Engineer: The target is a DUF1697 domain-containing protein from Oricola, and the sequence used, possibly one domain of it, is: MTVWIALLRGINVGGKHIVPMKRLRELLEGAGFSDVRTYIQSGNCVFVAPSKDRGSVAATVSGLIEGEFGFRPSTFVLSPQELQAALDANPFPADEPKAVHLHFLDGPPKKADLDGLREIAQPGEDCALVGEVLYLYLPHGAGRSPLAQKLGQFVKADMTARNIGSVRKIAELAADAPGA
The starting binder is: MTIEELQEETGLDFEEFKPEIAELLSEEEFVQSLEMFLADLEEPPTNEDLEELEEEVEFILAEARRERQ

This is the structural model for those sequences.
């Protein structure tokens, strides 16, 4: 039995791709996952599964959602150790959690032009790619940030983003899981 | 409900988000994205509730931003 984190891309946005978290927990439990927990409505799941194969876990989770809700979200599966490593690798000040945004990639990006991304940054903004996690440092918020708005022109990968506050809370859930 | 009503009910200041909301989503779509979260809020919301609401808002906008890229 292995503890996993699953992050879902693009659910519960704009009245589309509706996945109620209570129903999601029930689906995962019905598929043989145990100790299923979610954090907020963004599709941050922690559970215990029989498989040690992340690809099998991702396929099972996305397949259950497809069967119940009619769409198949990109599903990013991490171990508790990988999530903690992402927190530990953050190169930016994080005393304000909304200043740091972690983007979890589904693999090596097809394009990663970080120099180009830094050239459009506003003063004080920065970015870093460490392994398969892209960090944006946005001390003035994401709303008018060229880094946040144009990221997809410079880094080509499937990805989903959480601020570091959310990631810390998900990591706490994973650390409290049985057998963690 | 409107963003103004949401602001009154929660106490979260949406002014920093309004320009991006207007660019990425309709007001109705933005509020719809929060309906399930809002259904579970305490009245009045705790400080932890407000932190979580802000994290939801940031997620919603990040995903909407990506759809347009």
């Amino acid at each position: 039995m292995t503890v996993w984190i699953a992050l879902l891309r693009g659910i519960n946005v704009g009245g589309k791709h509706i996945v109620p978290m209570k129903r999601l927990r029930e689906l995962l439990e019905g598929a043989g996952f145990s100790d299923v927990r979610t954090y907020i409505q963004s599709g941050n799941c922690v559970f215990v599964a029989p498989s040690k194969d992340r690809g099998s876990v991702a396929a099972t989770v996305s397949g259950l959602i497809e069967g119940e809700f009619g769409f198949r979200p990109s599903t990013f599966v991490l171990s508790p150790q990988e999530l903690q490593a992402a927190l530990d690798a953050n190169p930016f000040p994080a005393d304000e959690p909304k200043a740091v945004h972690l983007h979890f990639l589904d693999g090596p990006p097809k394009k990663a032009d970080l120099d180009g991304l830094r050239e459009i940054a506003q003063p004080g903004e920065d970015c870093a790619l460490v392994g398969e996690v892209l960090y944006l440092y946005l001390p003035h918020g994401a709303g008018r940030s060229p880094l946040a708005q144009k990221l997809g022109q410079f880094v080509k990968a499937d990805m989903t983003a959480r601020n570091i506050g959310s990631v810390r809370k998900i990591a706490e859930l994973a650390a409290d899981a049985p057998g963690a | 409900m409107t963003i103004e009503e949401l602001q009154e009910e929660t106490g979260l200041d949406f002014e920093e988000f309004k320009p991006e909301i207007a660019e990425l989503l309709s007001e109705e779509e933005f509020v719809q994205s929060l309906e399930m979260f809002l259904a579970d809020l305490e009245e009045p919301p705790t400080n932890e509730d407000l932190e979580e609401l802000e994290e939801e808002v940031e997620f919603i906008l990040a995903e909407a931003r990506r759809e347009r890229q």

Analyst: Every structure and binding effect discussed here is a computational inference, not an observation.

Engineer: Before I put E to Y at position 52 and R to Q at position 65 on the order sheet, tell me: is the pair, both on helix 4, predicted to hurt binding?

Analyst: Yes, predicted binding suffers badly, so the start remains the current lead. Yet the modelled contacts don't show why. Y52 still rests against the target's Y39 and I40, as E52 did. Q65 stays beside the target's A148 and Q149 and even adds hydrogen bonds to their backbone. The step can't say which replacement does the harm.

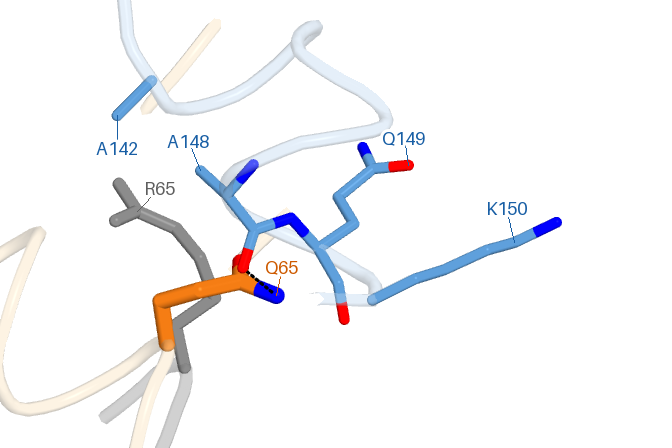
Close-up of R to Q at position 65, with the old side chain gray, the new one orange and the target's A142, A148, Q149 and K150 blue. Here and below, any dashes link polar atoms that lie close in one sampled model; the text follows the consensus of the predictions, so the two can differ.

Engineer: Kindly let me know what you would expect E to L at position 20, on helix 2, and E to D at position 58, on helix 4, to do to the strength of binding.

Analyst: Probably nothing; the prediction is about level, and the lead stays. L20 sits against the target's G143 just as E20 did. D58 keeps the hydrogen bond to the target's N163 and also touches H101. Aspartate has the same charged group as glutamate on a shorter chain, which probably explains why that bond survives. Nearby, the salt bridge to the target's K169 passes from the binder's E51 to its E48.

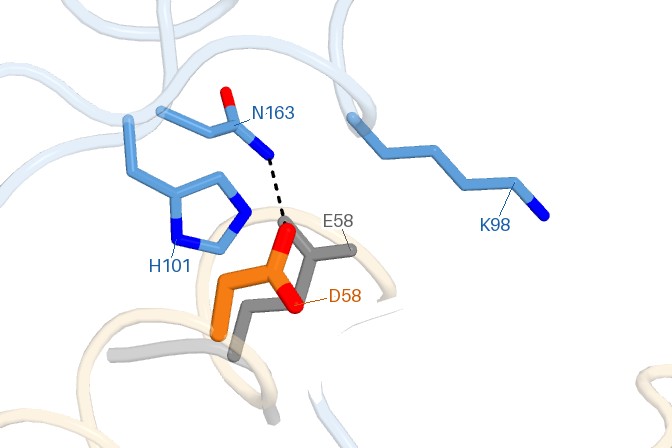
Close-up of E to D at position 58, with the target's K98, H101 and N163.

Engineer: May I ask whether the variant with E to R at position 16 and E to K at position 55 is predicted to bind less or more avidly than the current lead?

Analyst: About equally avidly, so it isn't carried forward. That is surprising, because both replacements reverse a charge. E16 forms a salt bridge with the target's K98, while R16 faces it with like charge. E55 bonds to the target's Y39 and S166 and pairs with K169; K55 keeps only the Y39 hydrogen bond, though it lies against Y39, G165 and S166. E51 loses its salt bridge with K169 too. The contacts alone would suggest a loss, and they don't explain the level result.

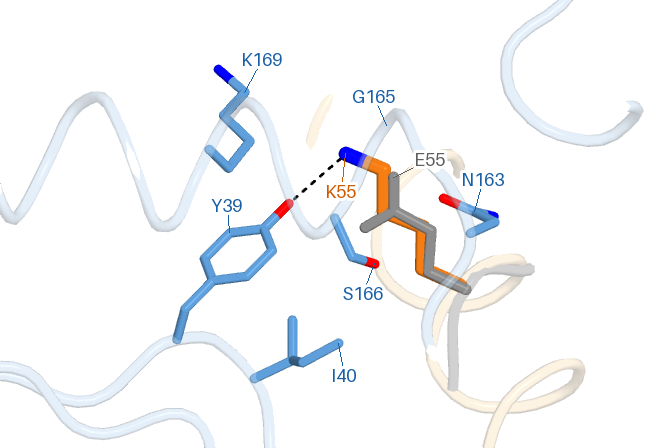
Close-up of E to K at position 55, with the target's Y39, I40, N163, G165, S166 and K169.

Engineer: Do E to M at position 29, on helix 3, and E to D at position 63, on helix 4, reduce the binder's predicted affinity?

Analyst: Yes, by a large margin, and the lead is unchanged. M29 keeps E29's place against the target's G14. At 63, the glutamate hydrogen-bonds to the backbone of the target's G10 and to T160. D63 keeps the G10 bond but loses T160, perhaps because its side chain is shorter. The binder's E58 also loses its bond to N163, while E67 gains a salt bridge with the target's R9. The two replacements came together, so the blame is shared.

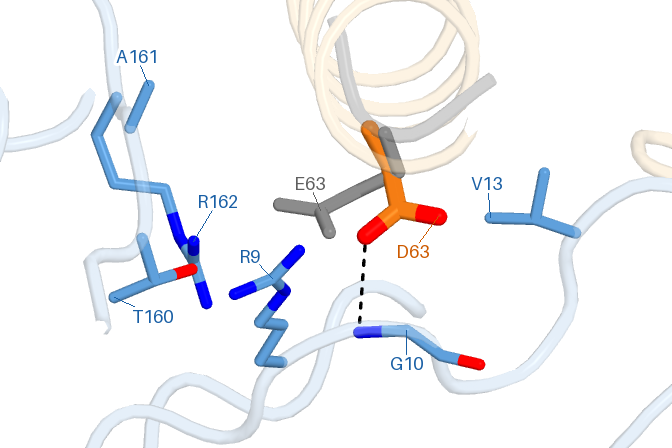
Close-up of E to D at position 63, with the target's R9, G10, V13, T160, A161 and R162.

Engineer: Next on the order sheet are S to Q at position 33, on helix 3, and E to A at position 63. Would they hurt predicted binding?

Analyst: Yes, severely; the lead stays. S33 contacts the target's V13 and hydrogen-bonds to the backbone of G14, whereas Q33 only grazes G14 and G15. A63 still meets V13 but has lost the bonds to G10 and T160, as expected of a side chain with no polar group. The whole binder also shifts in the model, and E20 and E29 lose their glycine contacts, so neither replacement can be singled out.

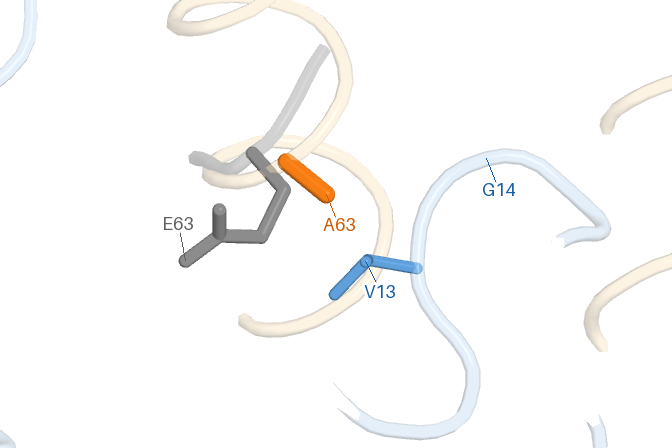
Close-up of E to A at position 63, with the old binder laid onto the new pose and the target's V13 and G14 shown.

Engineer: What would you expect S to N at position 33 and F to E at position 59, on helix 4, to do to binding strength?

Analyst: Probably weaken it greatly, so neither is kept. The model gives no trustworthy placement for this variant, which leaves no new contacts to compare. What is at stake is clear from the lead: S33's contacts with V13 and G14, and F59's packing against the target's S42 and R162. Glutamate lacks the aromatic surface of phenylalanine, which may contribute, but the asparagine could matter as well.

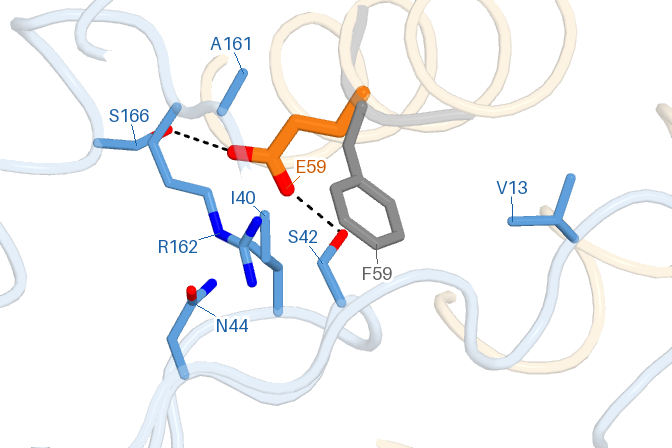
Close-up of F to E at position 59, with the target's V13, I40, S42, N44, A161, R162 and S166.

Engineer: Is the variant with L to F at position 25, in a loop, and F to Y at position 59 predicted to bind less or more avidly than the lead?

Analyst: More avidly, and by a plain margin, so both replacements are carried forward. L25 has only a light contact with the target's G14; F25 packs against V13 and G14. Y59 keeps F59's contacts with S42 and R162, reaches V13, and hydrogen-bonds to the backbone of G10 and I11. A likely reason is that tyrosine keeps the aromatic ring and adds a polar group. The gain belongs to the pair, since neither is tested alone.

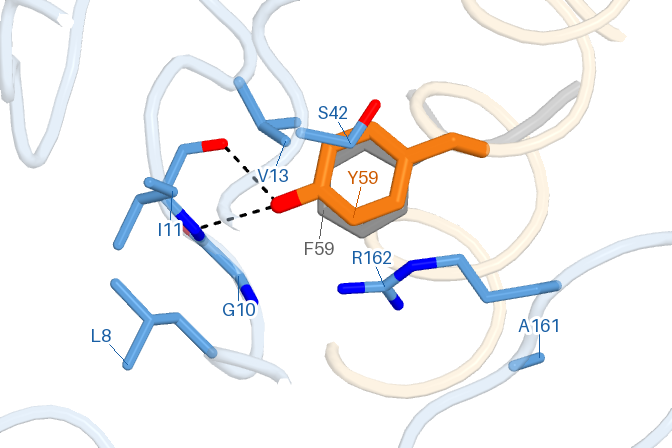
Close-up of F to Y at position 59, with the target's L8, G10, I11, V13, S42, A161 and R162.

Engineer: Starting from that new lead, do E to H at position 29 and Y to I at position 59 reduce predicted affinity?

Analyst: Yes, they reduce it, and the lead stands. H29 remains against the target's G14. I59 still touches S42 and R162 but gives up V13 and both backbone hydrogen bonds, presumably because isoleucine has no polar group to make them. E63 changes partners as well, dropping the backbones of G10 and A161 for a salt bridge with the target's R9. The histidine's share is unknown.

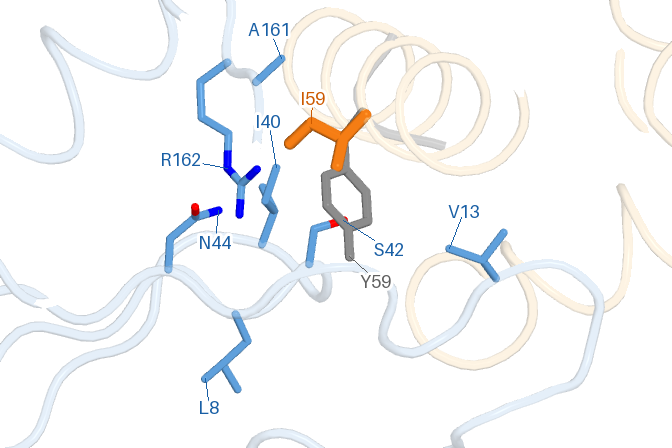
Close-up of Y to I at position 59, with the target's L8, V13, I40, S42, N44, A161 and R162.

Engineer: Before I order E to D at position 55 and R to L at position 66, both on helix 4, tell me: are they predicted to hurt?

Analyst: No, they are predicted to help, plainly, and both join the lead. D55 hydrogen-bonds to the target's Y39, S166 and now N163. R66 sits against the target's M159 but close to R9, which carries the same charge. L66 keeps M159 and adds T160. Removing that like-charge clash for a nonpolar side chain may account for part of the gain, though the step doesn't separate the two.

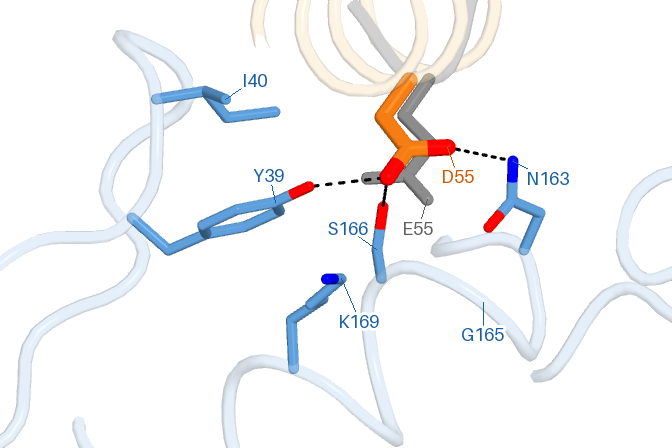
Close-up of E to D at position 55, with the target's Y39, I40, N163, G165, S166 and K169.

Engineer: And Q to K at position 32, on helix 3, with E to A at position 67, on helix 4: what would you expect?

Analyst: Probably no real change, so the lead stays. Q32 grazes the target's G14 and G15, and K32 settles against G15. E67 has only a slight contact with R9, and A67 has none. Both positions seem to lie at the margin of the interface, with little to win or lose.

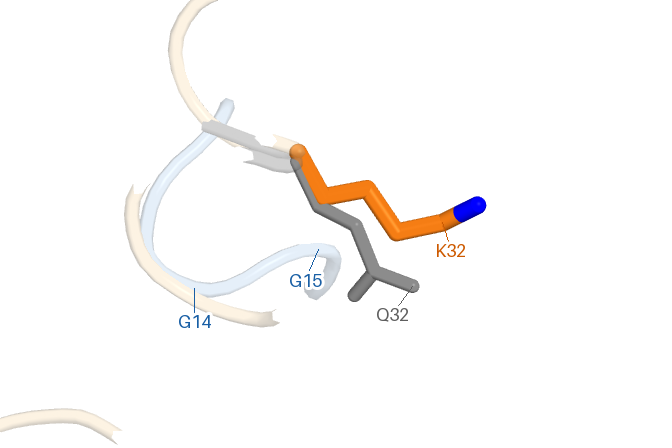
Close-up of Q to K at position 32, with the target's G14 and G15.

Engineer: Would E to Q at position 58, again with E to A at position 67, be predicted to bind less or more avidly than the lead?

Analyst: About equally avidly, and nothing is carried forward. Q58 keeps E58's hydrogen bond to the target's N163 and its contact with K98, and adds a bond to K98's backbone. Glutamine is about the size of glutamate and still polar, which probably lets it fill the same role without the charge.

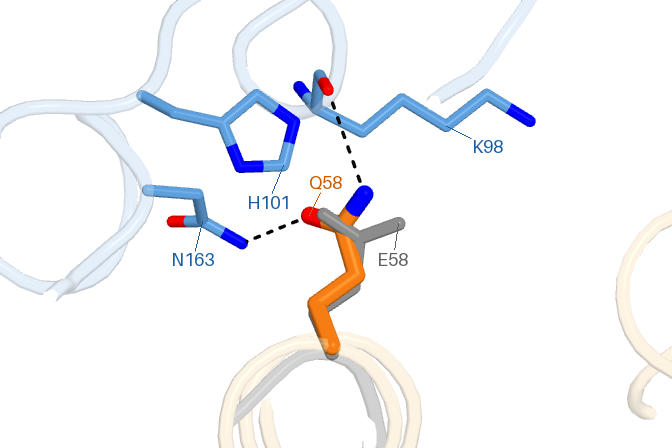
Close-up of E to Q at position 58, with the target's K98, H101 and N163.

Engineer: Do D to Q at position 40, on helix 3, and E to G at position 43, in a loop, lower the predicted affinity?

Analyst: No, they leave it about where it is, and the lead is unchanged. D40 lightly touches the target's Q41, and Q40 forms a hydrogen bond with it. Neither E43 nor G43 steadily touches the target. The extra bond brings no predicted benefit, perhaps because it sits at the edge.

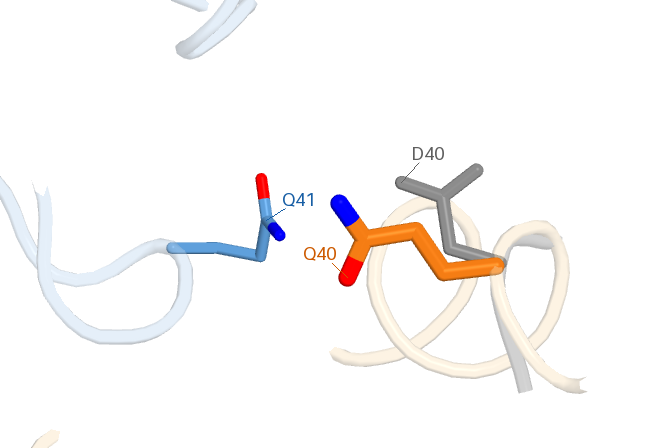
Close-up of D to Q at position 40, with the target's Q41.

Engineer: S to V at position 33 and E to D at position 51, on helix 4, are next for the order sheet. Harmful or not?

Analyst: Harmful, and by a large predicted margin; the lead stays. In the lead, S33 hydrogen-bonds to the backbone of G14. V33 can't, having no polar group in its side chain, and leans on the target's N12 instead. The binder's M36 loses its contacts with N12 and Q41, and E20 leaves G143. E51 only grazes K169, and D51 has no steady contact, so the serine looks like the likelier loss, though the step doesn't prove it.

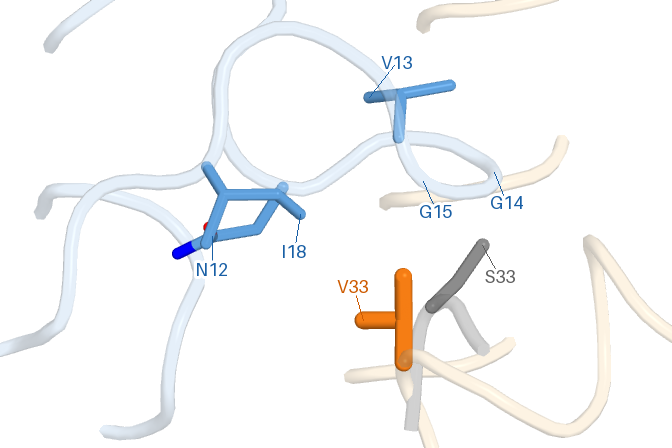
Close-up of S to V at position 33, with the target's N12, V13, G14, G15 and I18.

Engineer: What should I expect from E to D at position 67 and Q to Y at position 69, in the loop at the binder's end?

Analyst: Probably nothing either way, and the lead stands. D67 gains a salt bridge with the target's R9, and E63 gains one too. Against that, Q69 hydrogen-bonds to the backbone of A148, Q149, L151 and G152, while Y69 keeps only the Q149 bond and sits against G152 and Q153. The gains and losses may simply offset each other.

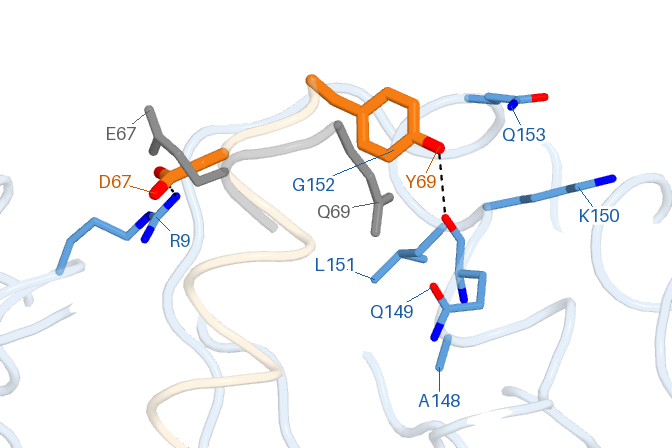
Close-up of Q to Y at position 69 and E to D at position 67, with the target's R9, A148, Q149, K150, L151, G152 and Q153.

Engineer: Is the variant with E to G at position 16 and D to Q at position 40 predicted to bind less or more avidly?

Analyst: Neither; it comes out about equal, and the lead is kept. G16 has no side chain to replace E16's salt bridge with the target's K98, and Q40 grazes Q41 much as D40 did. The binder's E54 also pairs with K98 in the lead, which may make E16 dispensable.

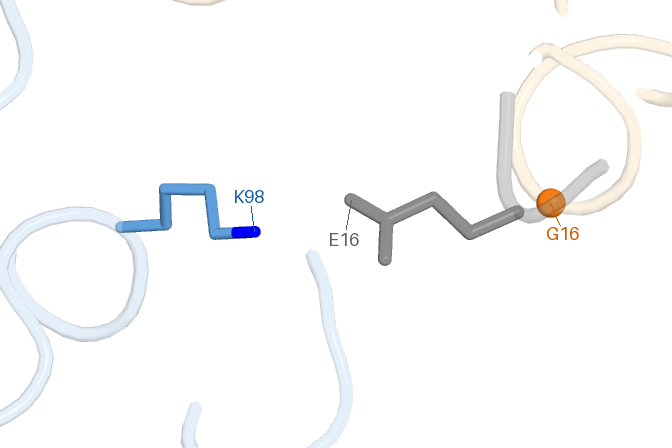
Close-up of E to G at position 16, with the target's K98.

Engineer: Do E to W at position 63 and R to N at position 65 reduce predicted affinity?

Analyst: Yes, heavily, so the lead stays. E63 bonds to the backbone of G10 and A161 and to T160. W63 makes none of these bonds and rests against G10 and V13; its bulk probably suits this spot poorly. N65 only skims A142, A148 and Q149, where R65 packs firmly against the last two. F25 also loses G14, and L66 loses T160. The damage can't be divided between the replacements.

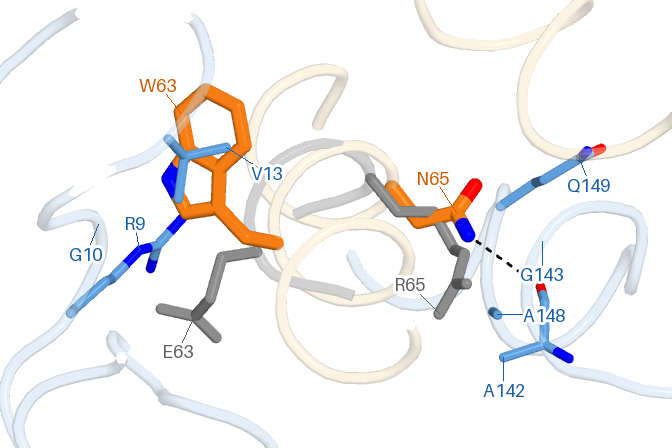
Close-up of E to W at position 63 and R to N at position 65, with the target's R9, G10, V13, A142, G143, A148 and Q149.

Engineer: And E to Y at position 16, with E to D at position 67: would that hurt predicted binding?

Analyst: No, it's essentially neutral, and the lead is unchanged. Y16 trades the salt bridge with K98 for a light touch on the target's H140 and G141. D67 pairs with R9, as does E63, but Q69 loses its packing on Q149 and K150. Again, gains and losses may balance.

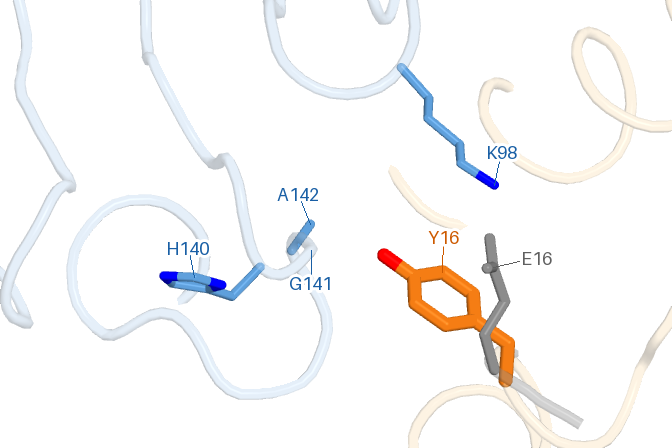
Close-up of E to Y at position 16, with the target's K98, H140, G141 and A142.

Engineer: Which design is best overall, then?

Analyst: The lead carrying L to F at 25, E to D at 55, F to Y at 59 and R to L at 66. Its predicted binding is far stronger than the start's, and its modelled interface is confident. Its sequence is: MTIEELQEETGLDFEEFKPEIAELFSEEEFVQSLEMFLADLEEPPTNEDLEELEDEVEYILAEARLERQ

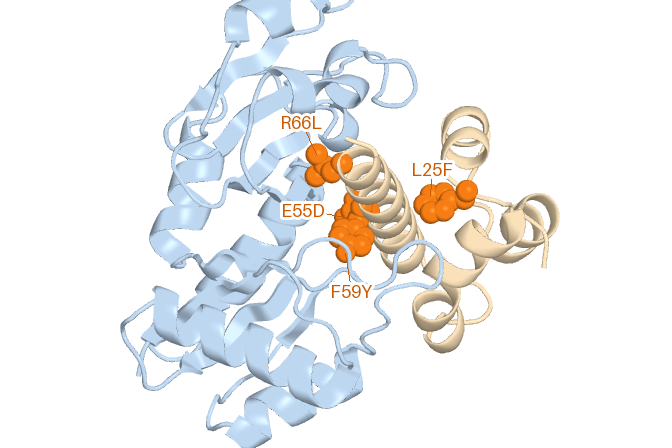
The whole final complex, with the target pale blue, the binder pale orange and the side chains that differ from the start as orange spheres.

Engineer: So what does this target want from a binder?

Analyst: The predictions favor a helix 4 that presents polar and aromatic side chains to the target's strands and glycine-rich loop. Position 63 wants glutamate: aspartate, alanine and tryptophan all appear in steps with large predicted losses, though always beside another replacement. Position 59 wants tyrosine, which combines an aromatic ring with hydrogen bonds to the backbone of G10 and I11; isoleucine and glutamate both come in weaker pairs. Position 33 wants a small polar serine near G14, since glutamine, asparagine and valine all accompany large losses.

Phenylalanine at 25, aspartate at 55 and leucine at 66 belong to the improved pairs, so their separate shares remain open. At 66, a nonpolar side chain beside M159 and T160 looks better suited than a positive one near R9. Keeping E52, E29 and R65 is the cautious choice, because every step that changes them is predicted to be weaker, but none isolates them.

Positions 16, 40 and 67 tolerate varied replacements, and 58 accepts aspartate or glutamine, both of which keep the bond to N163. What to avoid is giving up the polar contacts at 33, 59 and 63 for bulk or a greasy surface. Nor should extra contacts at the rim be counted as gains: several appear here without any predicted improvement.